Editing an antibody against a Sinomonas helicase-associated domain

The surface covered by this antibody Fv was mostly helical, a mix of charged side chains and hydrophobic patches on a helicase-associated domain-containing protein from Sinomonas. The sequence may represent just one domain of that protein.

Target: MDEVMRQRMAREITGLPEPKQPEDQFARILHALADFHERHDRVPEWNAEEASESWLGAWLEAQRAAERSGTLPESRSRMIEEILGAHWA

Starting antibody: VH: EVQLVESGGSVVQPGRALRLSCAASGITSKFDLIYWVRQAPGKGLEWLGYIVGGDGSAYYADSVKGRFTISRDNSKNTLYLQMNSLRIEDTAVYYCAKSGRLPRPVPDPLAVWGQGTTVTVSS VL: QSVLTQPRSVSGSPGQSVTISCTGTSSDVGGPVFVSWYQQHPGKAPKFMIYDDSYRPSGVPDRFSGSKSGNTASLIISGLQAEDEADYYCSSSSFFSPPVFGGGTQLTVL

Co-folded model of the target and the binder:
């Protein structure tokens, strides 16, 4: 089992939210998300075969959970919405 | 196709300031990350910092934090590296570099590089 | 944080294969680490050769290949040609950290 898949399973089993991320890390992940969306016209899937897509998909699922629970900062929510559109969560 | 062209390199004395420019041609995204990277003579590559295209937030390597500032002029599609309190060890070729549009969603693959501009700090 | 160790130099004859190694000292927490390789001829800007450990961007000859096992990435150049004489840099990054470059390897084609 690769490290990405192990981490994904641990988050799903434990239910723990993603650790709080510094703003520079968030910007780096947003870049990857924007590039993916522009290239593929879809969202990355957490169950993808590719490790990078799978990780990015799992990250997006964590953002969606945070948005639905009201714990995602408004500025971060707006940045994701600008990439994915109003119904991203 | 994005192309990057650096300019502003010159010979300066220690303690002085110098501003480098990185002109981008082609379409860029507000979510693009554009880096400054330098290479001292006979040495390897060192990333210095990057700027987020949209809001102009910049992040720096510890070696230059507090002395160098990265900024952006969206009306000219140009980035700047303001270098203050220059030291002899800042002598290098300075590149700007941008992550590319790739089929795989990876962080920071520096796919696009400028040709570089040379800064010499000498007495 | 991460230190990437490359041999200072490697050499090979035309037609042979060479391998340039890139060894890290730690792995990132919470995500995968991605390796890129850059070729740099004297007086020129670096050229993007390999990303995501093993993938070639458009226009890079298929005699260049990459792999990663454990903490070591490898750039493999088969069918060595005189024009391959250059410096080669590895770089690692993750979603949590900006790129770190290796010290570079000088490839000489004898």
């Amino acid at each position: 089992m690769d490290e990405v898949m192990r981490q994904r399973m641990a988050r799903e089993i434990t239910g723990l939210p993603e650790p709080k991320q510094p703003e520079d890390q968030f910007a780096r992940i947003l870049h990857a998300l924007a590039d993916f969306h522009e290239r593929h016209d879809r969202v990355p899937e957490w169950n993808a075969e590719e490790a990078s897509e799978s990780w990015l998909g799992a990250w997006l699922e964590a953002q969606r959970a945070a948005e639905r629970s009201g714990t995602l900062p408004e500025s971060r929510s707006r940045m994701i919405e600008e990439i994915l559109g109003a119904h991203w969560a | 196709e994005v192309q990057l062209v650096e300019s502003g390199g010159s010979v300066v004395q220690p303690g002085r300031a110098l501003r480098l420019s990185c002109a981008a041609s082609g379409i860029t995204s507000k979510f693009d990350l554009i880096y400054w990277v330098r290479q001292a003579p006979g040495k390897g590559l060192e990333w210095l910092g990057y700027i987020v295209g949209g809001d102009g937030s910049a992040y720096y390597a510890d070696s230059v934090k507090g002395r160098f500032t990265i900024s952006r002029d969206n009306s000219k599609n140009t980035l700047y590296l303001q270098m203050n309190s220059l030291r002899i060890e800042d002598t290098a070729v300075y590149y700007c570099a941008k992550s590319g549009r790739l089929p795989r969603p990876v962080p920071d693959p520096l796919a696009v590089w400028g040709q570089g501009t040379t800064v010499t700090v000498s007495s | 944080q991460s230190v990437l160790t490359q041999p200072r130099s490697v050499s090979g004859s035309p037609g042979q294969s060479v391998t340039i190694s890139c060894t890290g000292t730690s792995s990132d927490v919470g995500g995968p680490v991605f390796v890129s390789w850059y070729q740099q001829h004297p007086g020129k800007a670096p050229k993007f050769m390999i990303y995501d450990d093993s993938y070639r961007p458009s226009g890079v000859p298929d005699r260049f290949s990459g792999s990663k096992s454990g903490n070591t990435a490898s750039l493999i150049i088969s069918g060595l040609q005189a024009e391959d004489e250059a410096d080669y840099y590895c770089s690692s990054s993750s979603f949590f950290s900006p790129p770190v470059f290796g010290g570079g390897t000088q490839l000489t084609v004898l």

Every structure and binding outcome here is a prediction, with no measured affinities behind it. A script chose the edits, and each step was compared with the incumbent, the best design up to that point. H: and L: mark the heavy and light chains, numbered sequentially rather than by an antibody scheme. Residues without a prefix belong to the target.

1. The first step combined H:L102R, L:S94R and L:P99A. In CDR-H3, H:L102 had grazed D35 and R39. In CDR-L3, L:S94 had made a backbone hydrogen bond to R28, while L:P99 had no lasting contact. The trio was predicted to impair binding and was dropped. No reliable pose emerged. Placing arginines near target arginines may have caused repulsion, but no single edit could be blamed.

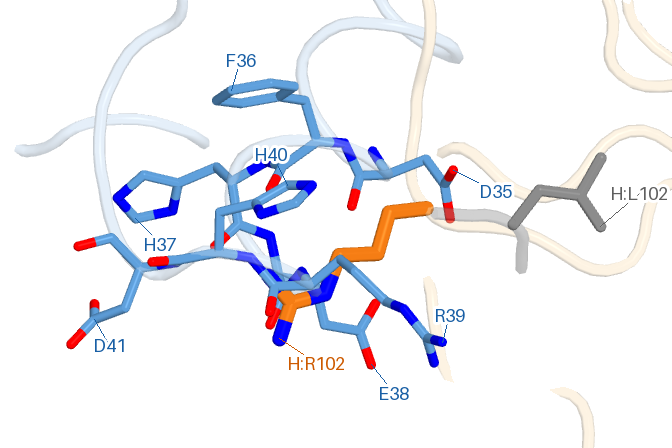
H:L102R overlaid on the incumbent's pose near D35 and R39, with the old side chain gray, the new one orange and target residues blue. In every panel, a dashed line is a polar contact in that particular model; only those that persist from model to model count as bonds in the text.

2. H:R101K changed a CDR-H3 arginine that formed a salt bridge with E38. Predicted binding was essentially unchanged, so the incumbent stayed. Lysine kept the bridge, suggesting that either long, positive side chain could serve.

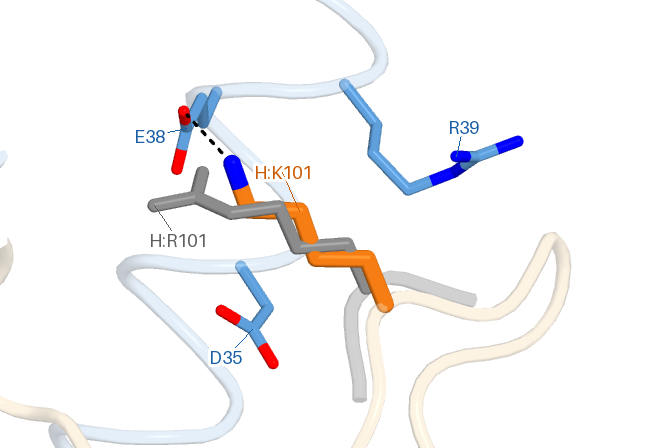
H:R101K beside D35, E38 and R39.

3. L:P98L replaced a CDR-L3 proline that brushed R28. The variant was predicted to bind more weakly and was discarded. Its placement was uncertain, and so faint an original contact explained little. Proline may have helped shape the loop.

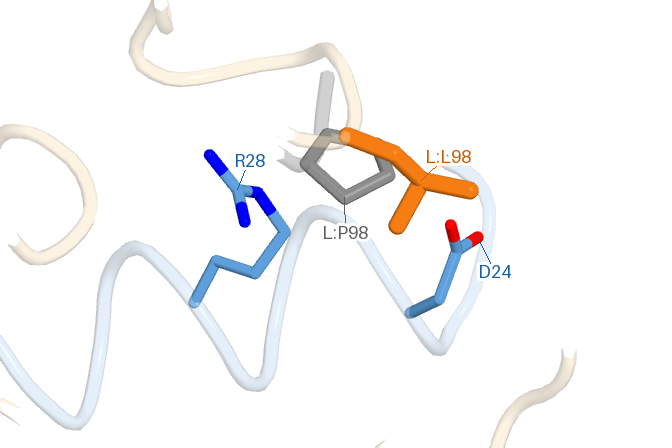
L:P98L overlaid on the incumbent's pose near D24 and R28.

4. H:Y35F removed a hydroxyl from a CDR-H1 residue with no persistent target contact. The modelled interface neither improved nor deteriorated, and tyrosine was retained. Phenylalanine also stayed clear of the target, so the hydroxyl appeared to matter little.

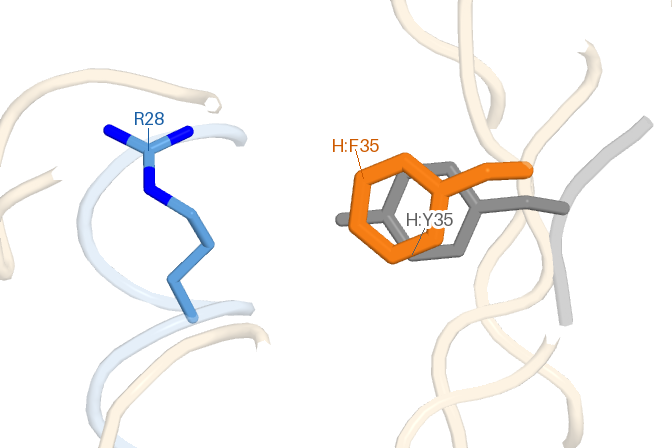
H:Y35F near R28.

5. H:K30G stripped away a CDR-H1 lysine that lay against E82 and formed a salt bridge with it. This was expected to reduce affinity, and the lysine stayed. The variant could not be placed with confidence. Glycine offers neither charge nor side-chain packing, and it may also have loosened the loop.

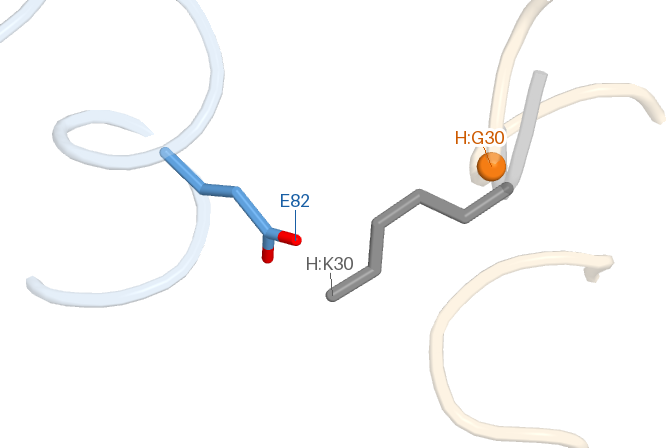
H:K30G beside E82.

6. L:S94K altered only the serine whose backbone bonded to R28. The result was a predicted loss, and the edit was rejected. No dependable pose was found. Together with step 1, this suggested that a long, positive side chain fitted poorly at this spot beside R28.

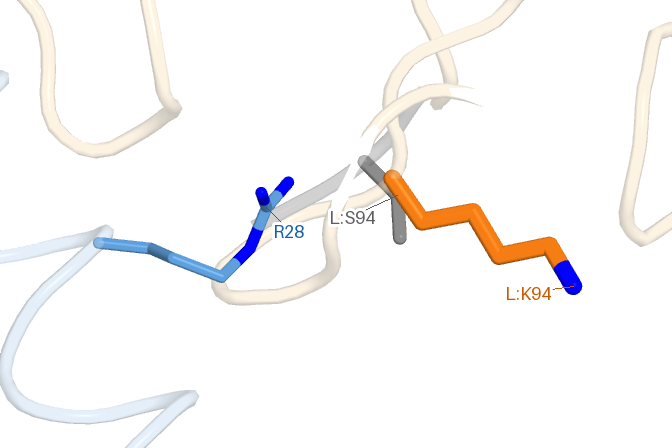
L:S94K overlaid on the incumbent's pose beside R28.

7. H:F31N replaced a CDR-H1 ring that nestled against L30, A34, E82 and I83, while its backbone hydrogen-bonded to the target's H31. The edit was predicted to impair binding and went no further. The pose became uncertain, probably because a small, polar asparagine could not cover that largely hydrophobic patch.

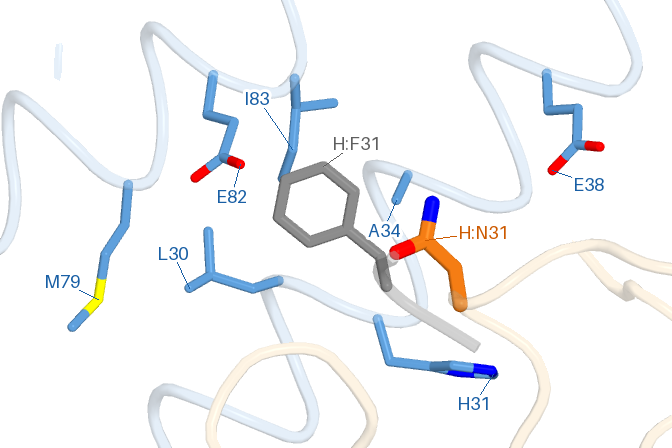
H:F31N among L30, H31, A34, E82 and I83.

8. H:S99D, L:F34W and L:F96P came together. H:S99 in CDR-H3 had rested on H31 and hydrogen-bonded to it, and L:F34 in CDR-L1 had touched S52. L:F96 in CDR-L3 had packed against Q25 and W55, with a backbone bond to Q25. The combination was expected to reduce affinity and was set aside. It gave no trustworthy pose, and the added charge, larger ring and constrained backbone were all possible causes.

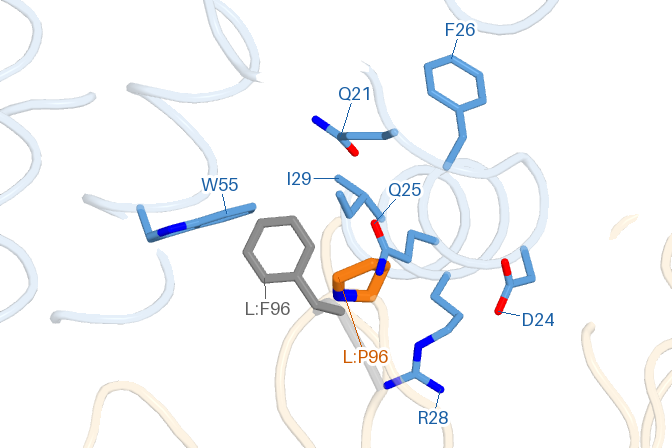
L:F96P overlaid on the incumbent's pose near Q25, R28 and W55.

9. This step joined H:R101P, L:P32L and L:F96N. The old residues had supplied, respectively, the E38 salt bridge, CDR-L1 packing against W55, and contacts with Q25 and W55. Weaker binding was predicted, leaving the starting design as the incumbent. The variant had no well-defined position on the target. Disturbing both the bridge and the packing around W55 may have been too much at once.

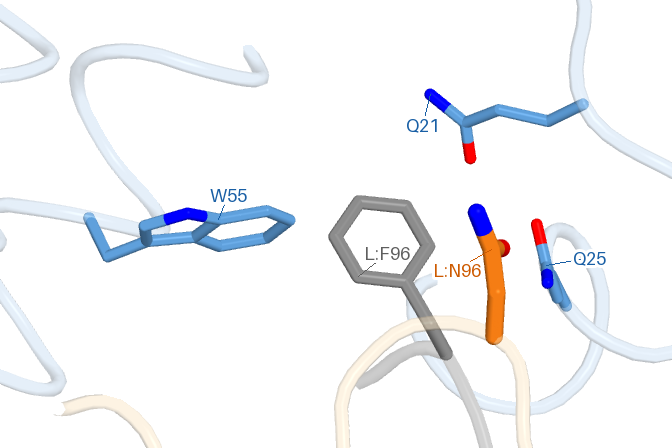
L:F96N overlaid on the incumbent's pose near Q21, Q25 and W55.

10. H:P103E replaced a CDR-H3 proline whose backbone hydrogen-bonded to H40. It was predicted to improve binding and became the incumbent. Glutamate only skimmed R39 and H40, though a negative charge near R39 plausibly helped. Hydrogen bonds to R28 also shifted, from the backbones of L:S94 and L:S97 to H:Y50 and the backbone of L:F96.

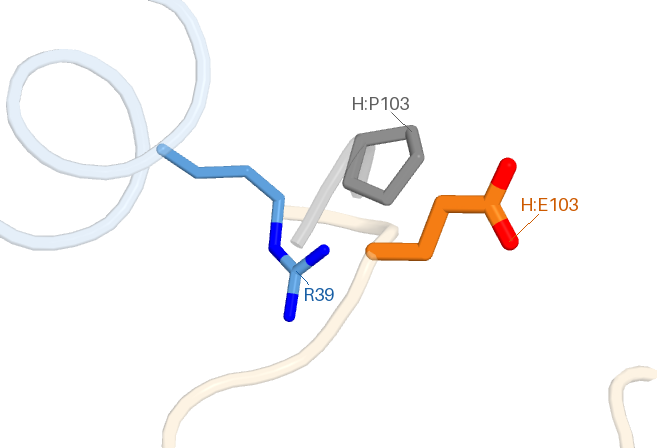
H:P103E beside R39.

11. H:S99V changed the serine that touched and hydrogen-bonded to H31. The modelled interface improved, and valine was carried forward. It kept the packing without the hydroxyl's bond, while the backbone of H:G100 bonded to H31 instead. L:P32 reached A51, and L:S94 regained its bond to R28 as H:Y50 and L:F96 lost theirs. A small nonpolar group seemed to suit the histidine ring.

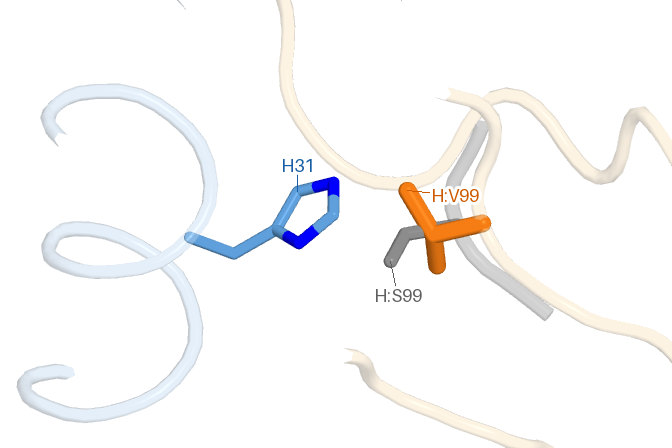
H:S99V beside the target's H31.

12. H:R101P, now alone, replaced an arginine that held the E38 salt bridge and a backbone bond to R39. The variant was predicted to bind more weakly, so arginine remained. Proline merely brushed D35, and the H:G100 bond to H31 and L:P32 contact with A51 disappeared. In this background, apparently, nothing made up for the lost interactions.

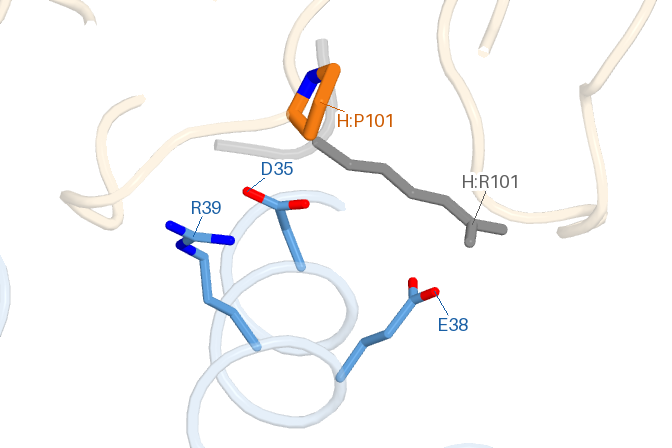
H:R101P near D35, E38 and R39.

13. H:P105Y exchanged a CDR-H3 proline seated against F36 and L56. A large predicted loss followed, and the incumbent stood. No convincing pose was obtained. Tyrosine may have been too bulky for this hydrophobic site, or the loop may have needed proline's rigidity.

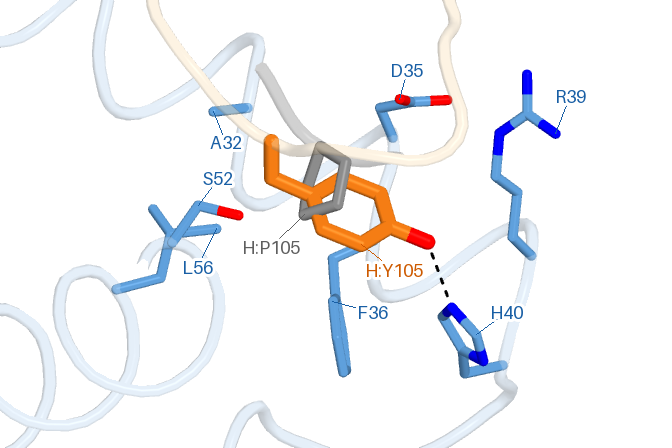
H:P105Y among A32, F36, S52 and L56.

14. H:R101P was combined with L:F96K and L:P99L. H:R101 had bonded to E38 and R39, L:F96 by then lay against L16 and W55, and L:P99 had no regular contact. The set was expected to enhance affinity, and all three edits entered the incumbent. L:K96 packed along L16, Q25 and W55, hydrogen-bonded to the T14 backbone, and used its own backbone to bond to Q25. H:P101 hardly reached R39, and L:L99 stayed off the target. A backbone bond to H31 appeared at H:V99, while those from H:F31 and H:G100 vanished. Since H:R101P alone had been unfavorable, the light-chain edits probably compensated. Lysine's greasy stem and polar tip offered a plausible explanation, though it was never tested separately.

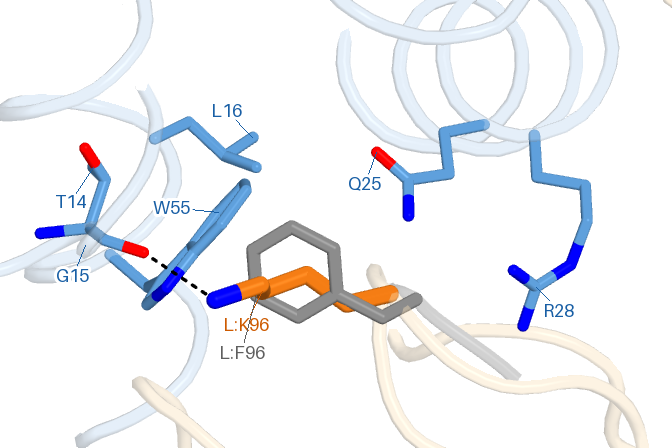
L:F96K among T14, L16, Q25 and W55.

15. H:P109A changed a CDR-H3 proline with no sustained target contact. The variant was predicted to bind more tightly and took over as the incumbent. Alanine made no steady contact either, but H:P105 traded A32 for S52, E53 and L56, while L:F95 let go of S52 and L56. The benefit was presumably indirect, perhaps from letting the loop settle differently.

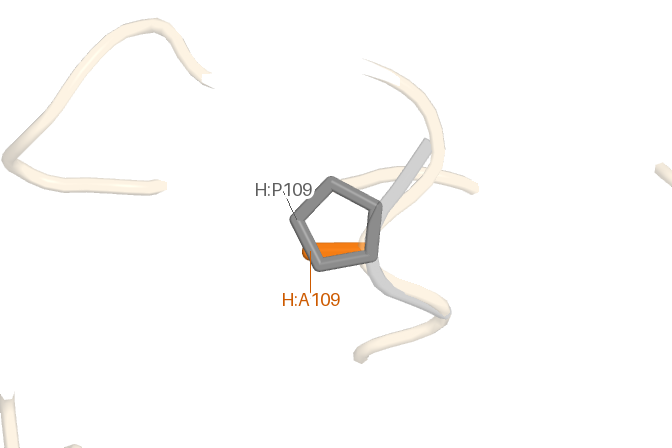
H:P109A with the old binder overlaid on the new pose and no target residue close enough to draw.

16. H:D108E lengthened the CDR-H3 aspartate that formed a salt bridge with R28. It was predicted to impair binding severely and was not kept. Although the charge was preserved, the pose was no longer reliable. The bridge probably depended on aspartate's shorter reach.

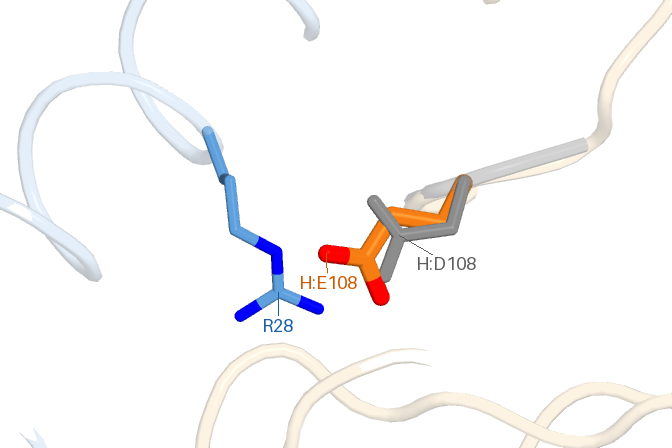
H:D108E overlaid on the incumbent's pose beside R28.

17. L:P98V revisited the CDR-L3 proline, which now lightly touched K20. The modelled interface deteriorated sharply, and the edit was abandoned. Valine had no stable contact, while H:V52 newly met A27. These small changes did not account for so large an effect.

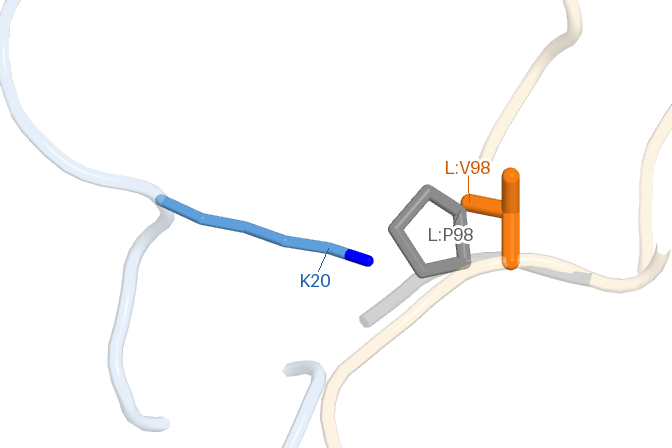
L:P98V near K20.

18. H:G53V, H:V106T and L:P98R were applied together. H:G53 in CDR-H2 had no consistent contact, H:V106 in CDR-H3 grazed S52, and L:P98 grazed K20. The outcome was a predicted gain, and all three were adopted. L:R98 formed a salt bridge with D24, and L:F95 returned to S52, while contacts at the two edited heavy-chain positions were unchanged. The bridge, which neither leucine nor valine could offer, was a likely contributor, but the credit could not be divided.

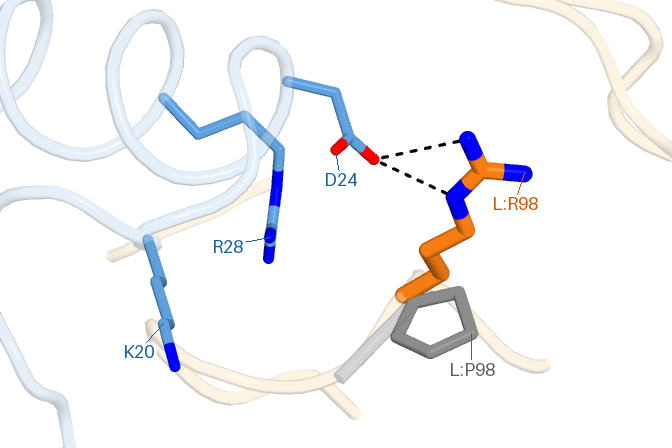
L:P98R near K20, D24 and R28.

The design from step 18 was the overall best, with a confidently modelled interface and far better predicted binding than the start. It carried H:G53V, H:S99V, H:R101P, H:P103E, H:V106T, H:P109A, L:F96K, L:P98R and L:P99L.

Final antibody: VH: EVQLVESGGSVVQPGRALRLSCAASGITSKFDLIYWVRQAPGKGLEWLGYIVVGDGSAYYADSVKGRFTISRDNSKNTLYLQMNSLRIEDTAVYYCAKVGPLERPTPDALAVWGQGTTVTVSS VL: QSVLTQPRSVSGSPGQSVTISCTGTSSDVGGPVFVSWYQQHPGKAPKFMIYDDSYRPSGVPDRFSGSKSGNTASLIISGLQAEDEADYYCSSSSFKSRLVFGGGTQLTVL

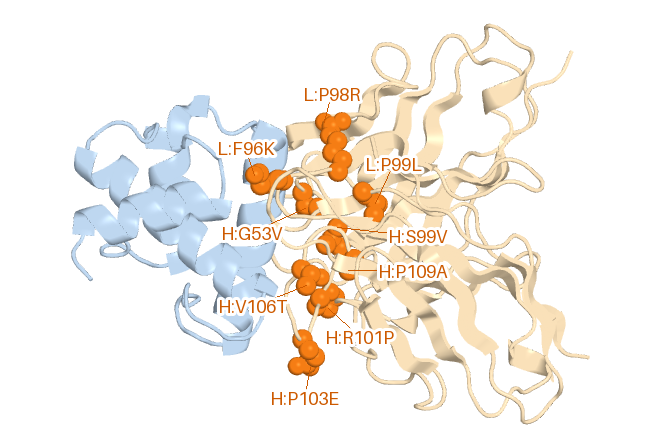
The final complex, with the target pale blue, the binder pale orange and side chains that differ from the start shown as orange spheres.

For this target, the predictions favored well-placed complementary charges. R28 was a hub, met by the short acid H:D108 and backbone bonds from CDR-L3. H:K30 paired with E82, and in the final model H:E103 paired with R39, H:R104 with E50 and L:R98 with D24. The E38 bridge was dispensable only alongside other edits.

Between the charges, the models favored fitted nonpolar packing: an aromatic H:F31 on L30, A34 and I83, a small H:V99 on H31, and a compact H:P105 on F36. Around W55 sat L:P32, the unedited ring of L:F95, and L:K96, whose long side chain also reached the T14 backbone. Alanine was preferred to proline at H:109, away from direct contact.

The predictions argued against removing the H:K30 side chain, making H:F31 small and polar, putting a bulky ring at H:P105, lengthening H:D108, placing a long positive residue at L:S94, or using leucine or valine at L:98.